# Antibody Fv variants against the putative mRNA interferase YoeB

A loop phenylalanine, flanked by leucine and valine side chains, marked the site addressed on the putative mRNA interferase YoeB from Rhodanobacteraceae. Several acidic residues bordered this hydrophobic patch. All structures and binding effects described here came from computation rather than experiment.

Target sequence: MARSVKFTDEAWKDYQDWAEDKKTLKKINSLIKDAQRTPNEGLGNPHELSGDLAGFWSRSINKKDRLVYAFDDLCIDVVSCKFHYGDH

Starting Fv: VH: EVQLVQSGAEVKKPGASVKVSCKASGYTFTDQRIHWVRQAPGQGLEWIGYINPRDGKTTYRRKFQGRVTMTADTSTSTVYMELSSLRSEDTAVYYCARAGPPSLFGRPLGYWGQGTLVTVSS VL: DVQVTQSPSSLSASVGDRVTITCRSSQSVPKFGGYNLFSWYLHKPGKAPQLLIYEASNRLSGVPDRFSGSGSGTDFTLTISSLQPEDFATYYCQQREGWTYTFGQGTKVEIK

Folding the sequences together gives this model.
Amino acid sequence: MARSVKFTDEAWKDYQDWAEDKKTLKKINSLIKDAQRTPNEGLGNPHELSGDLAGFWSRSINKKDRLVYAFDDLCIDVVSCKFHYGDH
Amino acid sequence: EVQLVQSGAEVKKPGASVKVSCKASGYTFTDQRIHWVRQAPGQGLEWIGYINPRDGKTTYRRKFQGRVTMTADTSTSTVYMELSSLRSEDTAVYYCARAGPPSLFGRPLGYWGQGTLVTVSS
Amino acid sequence: DVQVTQSPSSLSASVGDRVTITCRSSQSVPKFGGYNLFSWYLHKPGKAPQLLIYEASNRLSGVPDRFSGSGSGTDFTLTISSLQPEDFATYYCQQREGWTYTFGQGTKVEIK
């Protein structure tokens, strides 16, 4: 059973910004697919965030960029898939 | 559908303890924290703390530390809150609650149990 | 320790009135991705609290258009544009930090 994937407006803009980086897009897609099945373990060293970001999980895309998402049994809600200046 | 069903009303004497249960259904129990909130007569809502059923870790509001203990039983999908050394001001309706779906960014408390009245009187 | 002060503590109003409730936090309300960690709830006797507004201004599905929220930083407002009979209740604002939830003391809206 795979969860649906939703993007916030910001996360969708991030995803589109990767359009000409096929390698990074492929990594993001594999992380999302893995999170749809096992949102709290697996690829990209998933861990729960704390502080202002409590309730979200992070997986590494590369050295600086992270897939940030929340989940329940039905959905993965992606809120970021790119490093953002000023976001922490 | 997410449901939180609590144990029935309790009457206790000062100095006793009370243990309220909250049985969860309709979601993966170990994926979501369970919070406890109370309302004393004539007072507002007061957050007590939470338990994370995945690892049993808890965080309590400072005023309750030392008197409250939360536990989780994954085999029955049930959380317990025990409050000890009861005083008359602990008379309240106690609610268990869970954060709403992740699409509600900010994770407000969207799912609530029906409440359990605990009365502390001599 | 974060404190959230809600004003007024109570008010009397008639059906059709515009009602405004304010909350002030002792510390700036945290944001995540531009979203305020601030919510509003309705509570009627004998019932569990009911979420109305999340992220300061987003209505939960099924909440009537007459409810609106606004604010950022330390000052937040709930407005009921035309009070209905079912709206007489106690309203609570709530700030979240980490997984800690802090409620205002409540505003009781009573029929005049």

Residues were numbered sequentially along each chain, without an antibody numbering scheme. Initially, light F32 and heavy F105 met target F56, while light R96 and W99 engaged the same loop around A54. Heavy P102 lay against target A70, F71 and D72, heavy T28 hydrogen-bonded to target D73, and heavy R33 paired with target E48. Each design was built from and compared with the best one so far, called the parent.

## 1. Heavy D31G and R54K

Together, heavy D31G and R54K gave much lower predicted affinity. In the parent both residues contacted target N40, and heavy D31 also rested on target F71. The variant could not be placed reliably, and neither replacement could be blamed alone.

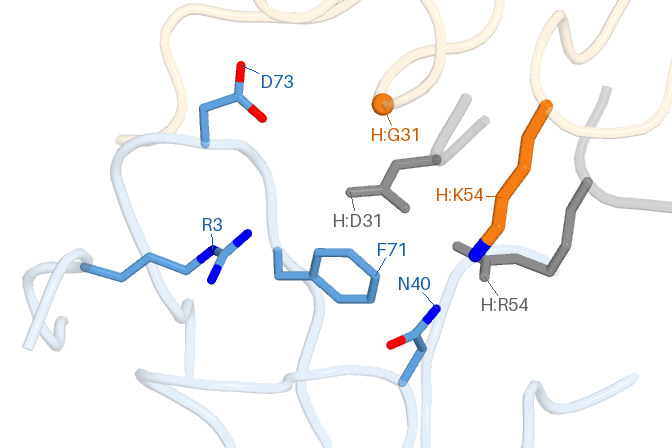
Heavy D31G and R54K near target R3, N40, F71 and D73, with old side chains gray, new ones orange and target residues blue. Dashes in these pictures mark polar contacts in a single prediction; a bond that most other predictions lack is treated as absent in the text.

## 2. Heavy R33Y

Heavy R33Y was expected to be a far weaker binder. This CDR-H1 arginine had formed a salt bridge with target E48, which neutral tyrosine cannot reproduce. That loss probably explained why no dependable pose emerged.

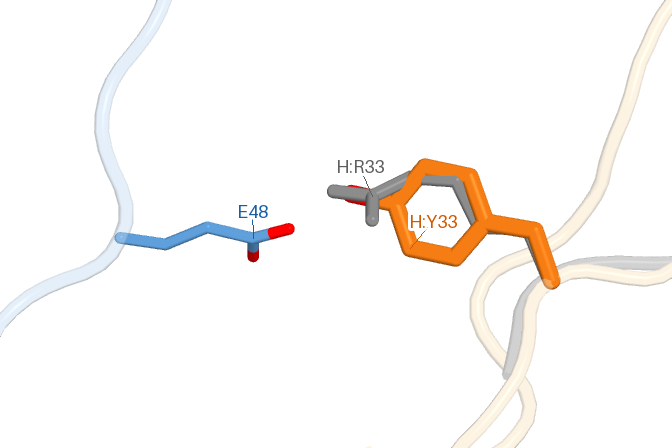
Heavy R33Y, laid onto the parent's pose, beside target E48.

## 3. Heavy D31H

Predicted affinity was higher with heavy D31H, and this design became the parent. Histidine kept the packing on target F71, although hydrogen bonds were lost from this position to target N40 and from heavy S103 to target D77. Its flat, polar ring plausibly suited F71 while removing a negative charge close to target D73.

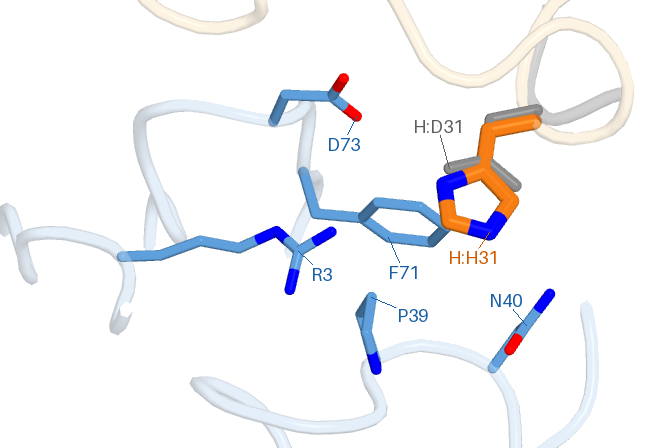
Heavy D31H with target N40, F71 and D73.

## 4. Light W99Y

Light W99Y was far inferior by the score. The CDR-L3 tryptophan had covered target A54 and G55, and the variant had no reliable pose. Such small residues leave the backbone accessible, perhaps favoring a broad indole over a single ring.

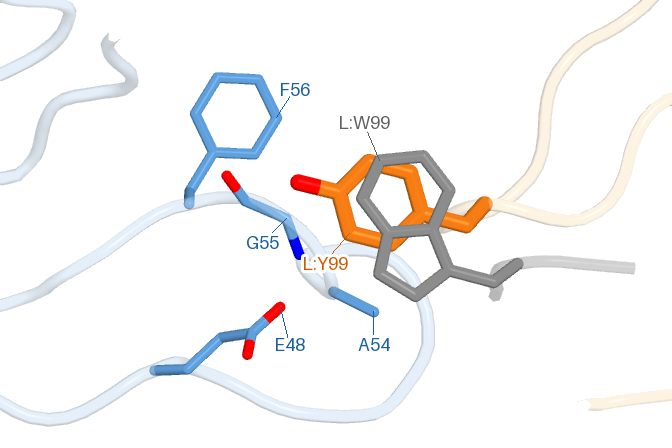
Light W99Y with target E48, A54, G55 and F56.

## 5. Heavy S103Y

With heavy S103Y, predicted affinity was sharply lower. The CDR-H3 serine had only grazed target K6 and D77. The new complex was too uncertain to interpret, but tyrosine may have been too bulky here.

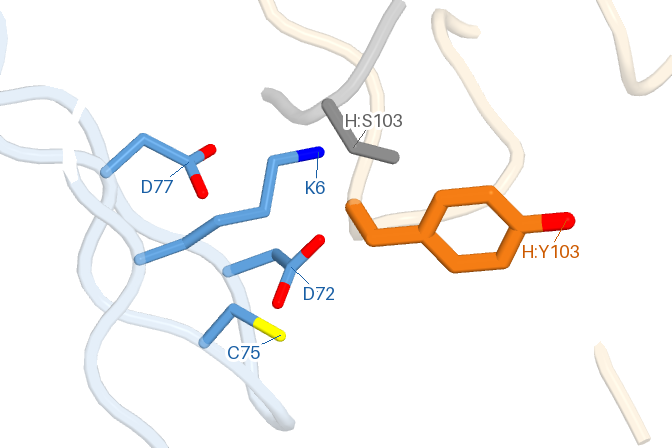
Heavy S103Y near target K6, D72 and D77.

## 6. Heavy H31I

Heavy H31I yielded what was expected to be a much weaker binder. Histidine had rested on target F71, whereas the isoleucine variant found no convincing placement. Avoiding negative charge was apparently insufficient, and side-chain shape or polarity probably mattered too.

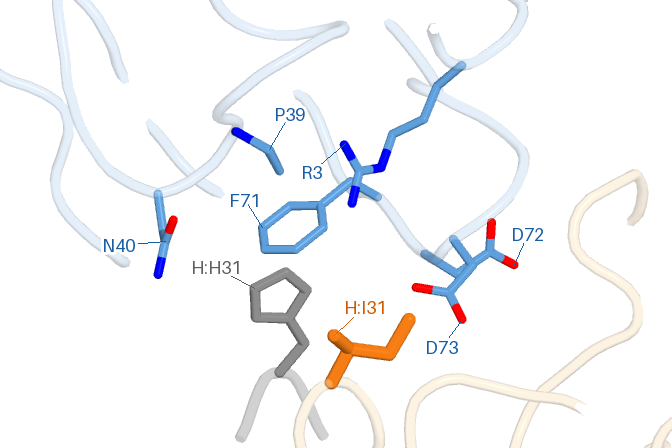
Heavy H31I among target N40, F71 and D73.

## 7. Heavy F105R and light G33F

The combination of heavy F105R and light G33F was superior by the score, and both were carried forward. Heavy F105 had packed against target T8 and D77, while arginine merely brushed T8. Light position 33, previously without a steady contact, now reached target L53, F56, V68 and V79. Covering this hydrophobic patch offered a plausible explanation, but neither replacement was tested alone.

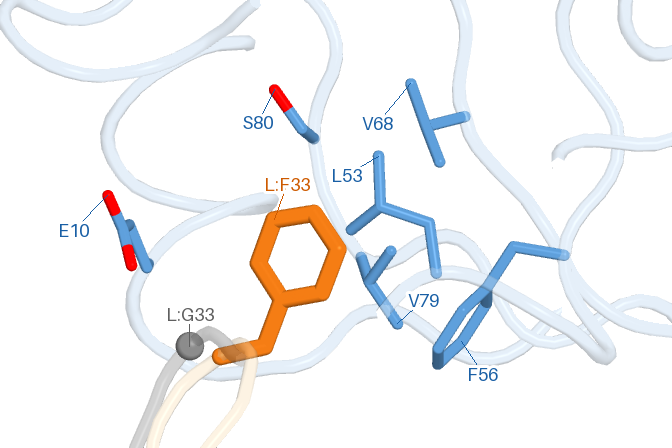
Light G33F with target L53, F56, V68 and V79.

## 8. Heavy R105L and light W99Y

Predicted affinity was much lower when heavy R105L accompanied light W99Y. Leucine packed against target T8, and tyrosine still covered target A54 and G55. Elsewhere, heavy Q32 gained a hydrogen bond to the target F71 backbone, while light F33 lost target F56. Design 4 made W99Y the likelier cause, leaving the leucine's effect unresolved.

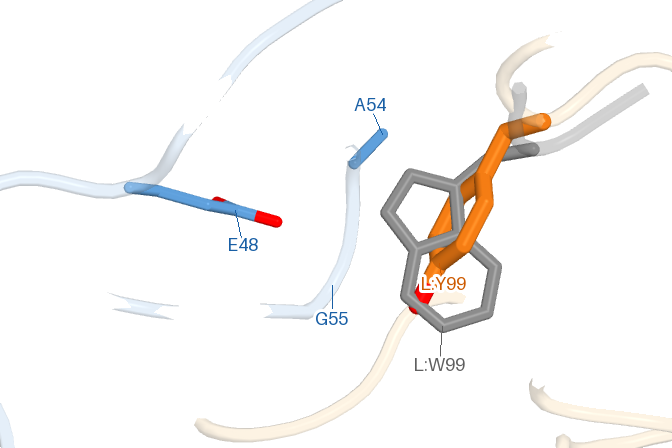
Light W99Y beside target E48, A54 and G55.

## 9. Heavy P101M

By the score, heavy P101M was greatly inferior. Proline had scarcely touched target D72, and methionine made no lasting contact. However, heavy P102 lost target A70, F71 and D72, while heavy L104 took over the first two and heavy Q32 bonded to the F71 backbone. Heavy P101 therefore seemed to act by shaping CDR-H3.

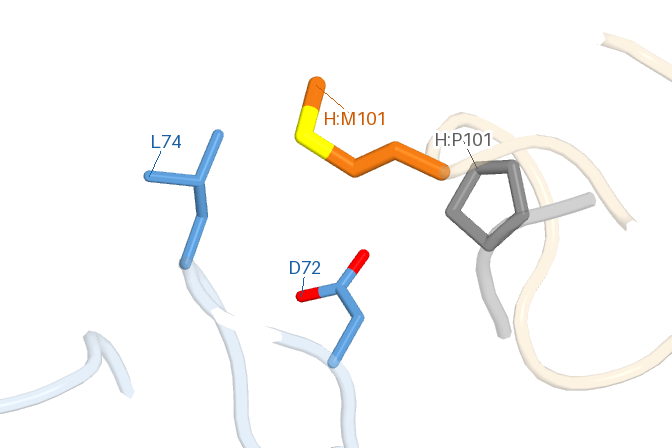
Heavy P101M near target D72 and L74.

## 10. Heavy R33N

A far weaker binder was expected from heavy R33N. The salt bridge to target E48 disappeared, asparagine found no steady partner, and the Fv shifted on the target. Together with design 2, this suggested a need for a long, positively charged side chain.

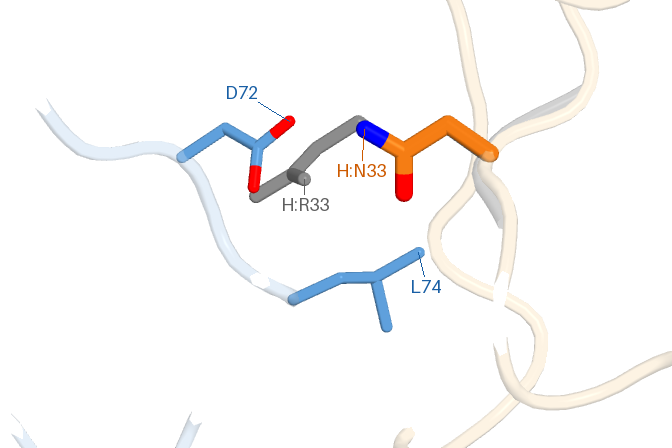
Heavy R33N, with the parent laid onto the new pose and target D72 and L74 drawn.

## 11. Heavy R54S

Heavy R54S left predicted affinity essentially unchanged and was not retained. The CDR-H2 arginine had only skimmed target N40 and W57, and serine made no consistent contact. This peripheral charge apparently contributed little.

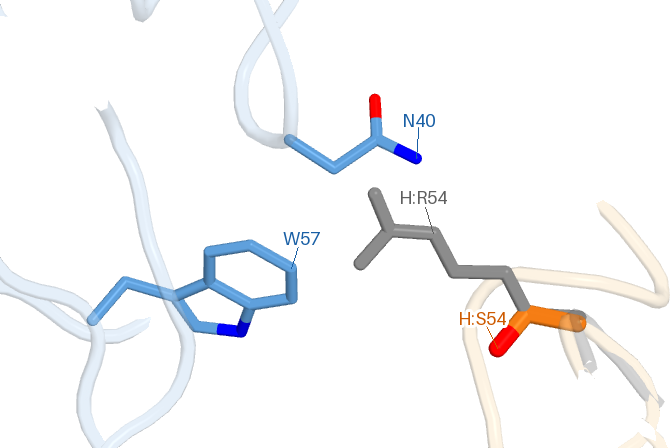
Heavy R54S near target N40 and W57.

## 12. Light G98Q

Light G98Q proved far inferior by the score. Where glycine had lightly touched target G51 and A54, glutamine packed against G51 and D52 and made a backbone hydrogen bond with D52. Heavy Q32 also bonded to the target F71 backbone. Yet light F33 lost target F56 and light W99 lost target G55, suggesting that the new contacts displaced more valuable aromatic packing.

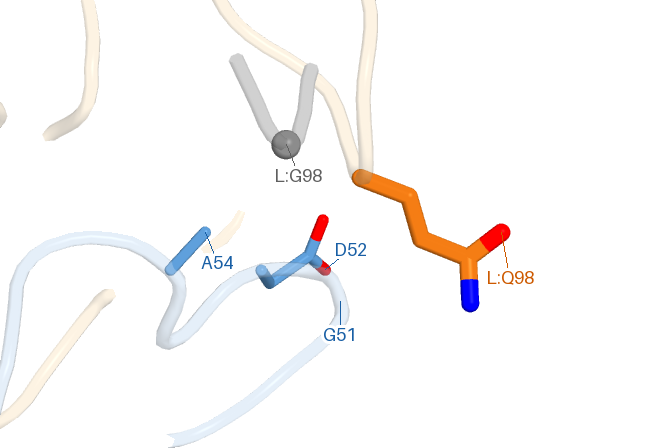
Light G98Q with target G51, D52 and A54.

## 13. Heavy S103A

Heavy S103A was about equal by the score, so the parent kept serine. Alanine still brushed target K6 but no longer D77, and heavy R54 settled against target N40. Considered with design 5, small size seemed more important than the hydroxyl.

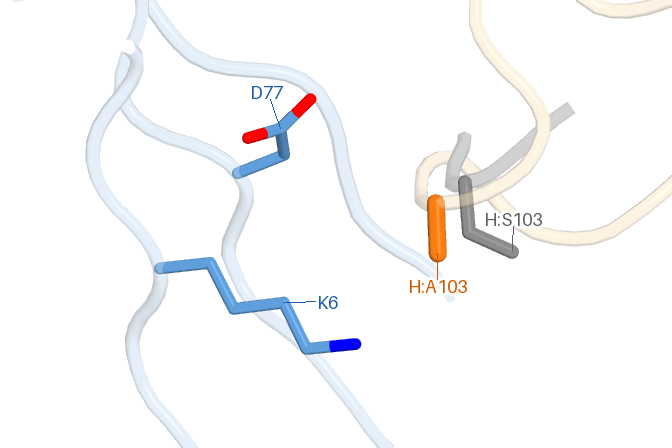
Heavy S103A beside target K6 and D77.

## 14. Heavy R107G and light Y35K

Pairing heavy R107G with light Y35K made predicted affinity far lower. The arginine had made glancing contact with target G55 and A70, and the tyrosine had lain against target F56. No trustworthy pose remained. Lost aromatic packing or a more flexible CDR-H3 could have been responsible.

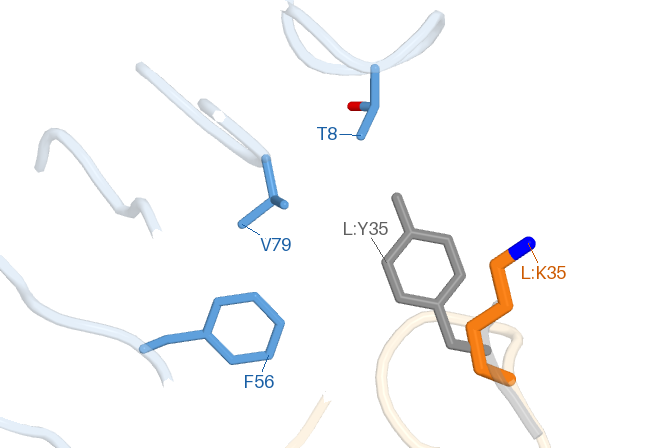
Light Y35K, laid onto the parent's pose, near target T8, F56 and V79.

## 15. Light G98W

The light G98W design was expected to be a much weaker binder. Glycine had just reached target G51 and A54, and with tryptophan the binding mode became uncertain. As with glutamine, the larger residue may have crowded the target loop or disturbed a CDR-L3 conformation that favored glycine.

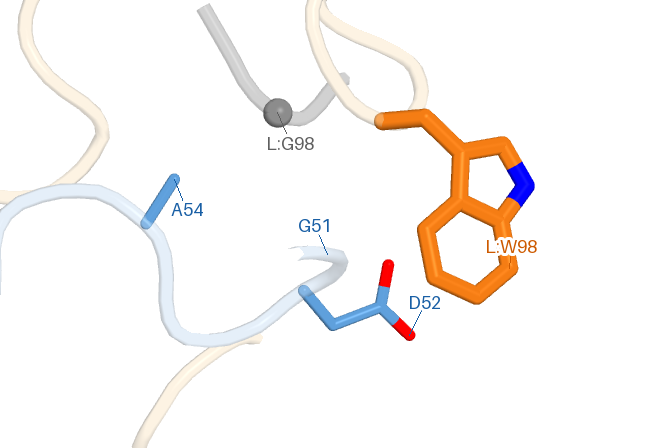
Light G98W, laid onto the parent's pose, near target G51, D52 and A54.

## 16. Light F32V

Light F32V gave higher predicted affinity and was kept in the parent. Valine preserved the packing on target L53 and F56 and added D52. With light F33 already covering the patch, a compact neighbor may have fitted better than a second ring.

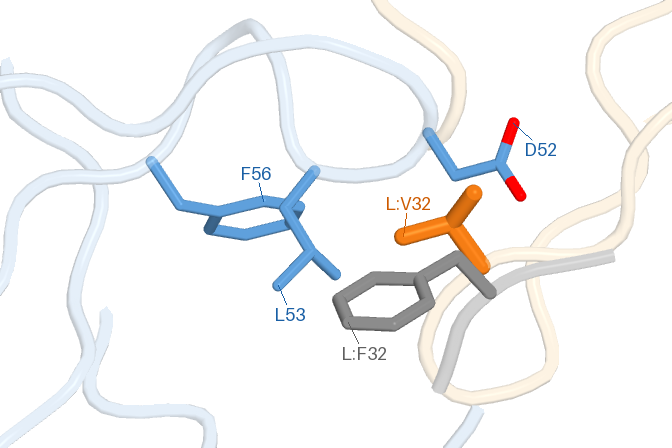
Light F32V with target D52, L53 and F56.

## 17. Heavy P102H

Heavy P102H was inferior by the score. Histidine retained target A70, F71, D72 and D77, added C75, and hydrogen-bonded to D77. Heavy R105 and light P30 also gained packing on target T8 and D52, respectively. These contacts did not explain the decline, which may have reflected the loss of proline's rigidity.

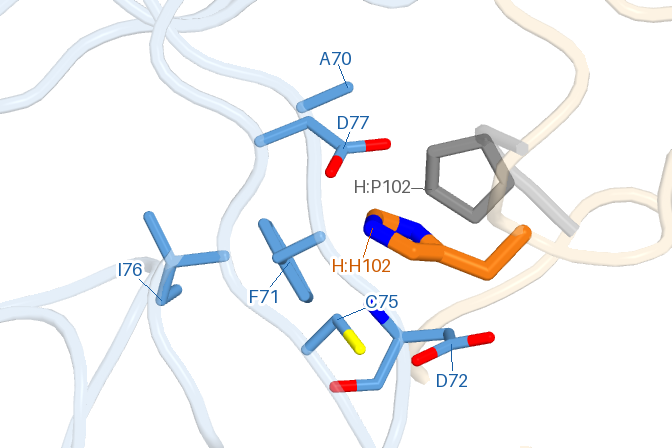
Heavy P102H with target A70, F71, D72, C75 and D77.

## The final design and the target's preferences

Design 16 was the best overall, with far higher predicted affinity than the starting Fv and a confidently modelled interface. It carried heavy D31H and F105R with light F32V and G33F.

Final Fv: VH: EVQLVQSGAEVKKPGASVKVSCKASGYTFTHQRIHWVRQAPGQGLEWIGYINPRDGKTTYRRKFQGRVTMTADTSTSTVYMELSSLRSEDTAVYYCARAGPPSLRGRPLGYWGQGTLVTVSS VL: DVQVTQSPSSLSASVGDRVTITCRSSQSVPKVFGYNLFSWYLHKPGKAPQLLIYEASNRLSGVPDRFSGSGSGTDFTLTISSLQPEDFATYYCQQREGWTYTFGQGTKVEIK

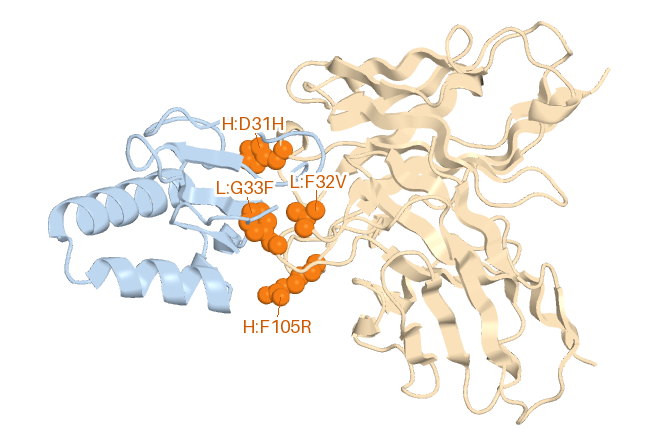
The final complex, with the target pale blue, the Fv pale orange and side chains differing from the start as orange spheres.

On the light chain, the predictions favored hydrophobic cover around target F56: compact V32, aromatic F33 extending to target L53, V68 and V79, and Y35 alongside. The evidence for the last two came from paired replacements. They also favored the broad ring of light W99 over target A54 and G55, with glycine at light 98, while light R96 bonded to the A54 backbone.

On the heavy chain, they favored positively charged R33 opposite target E48, histidine at 31 against target F71, and prolines at 101 and 102, the latter lying on target A70 to D72. Heavy T28 supplied hydrogen bonds to target D73. Heavy 54 tolerated serine, and heavy 103 accepted serine or alanine.

The predictions argued against neutralizing heavy 33, placing aspartate or isoleucine at heavy 31, enlarging heavy 103 or light 98, shrinking light W99, and replacing either proline, even when a replacement added contacts.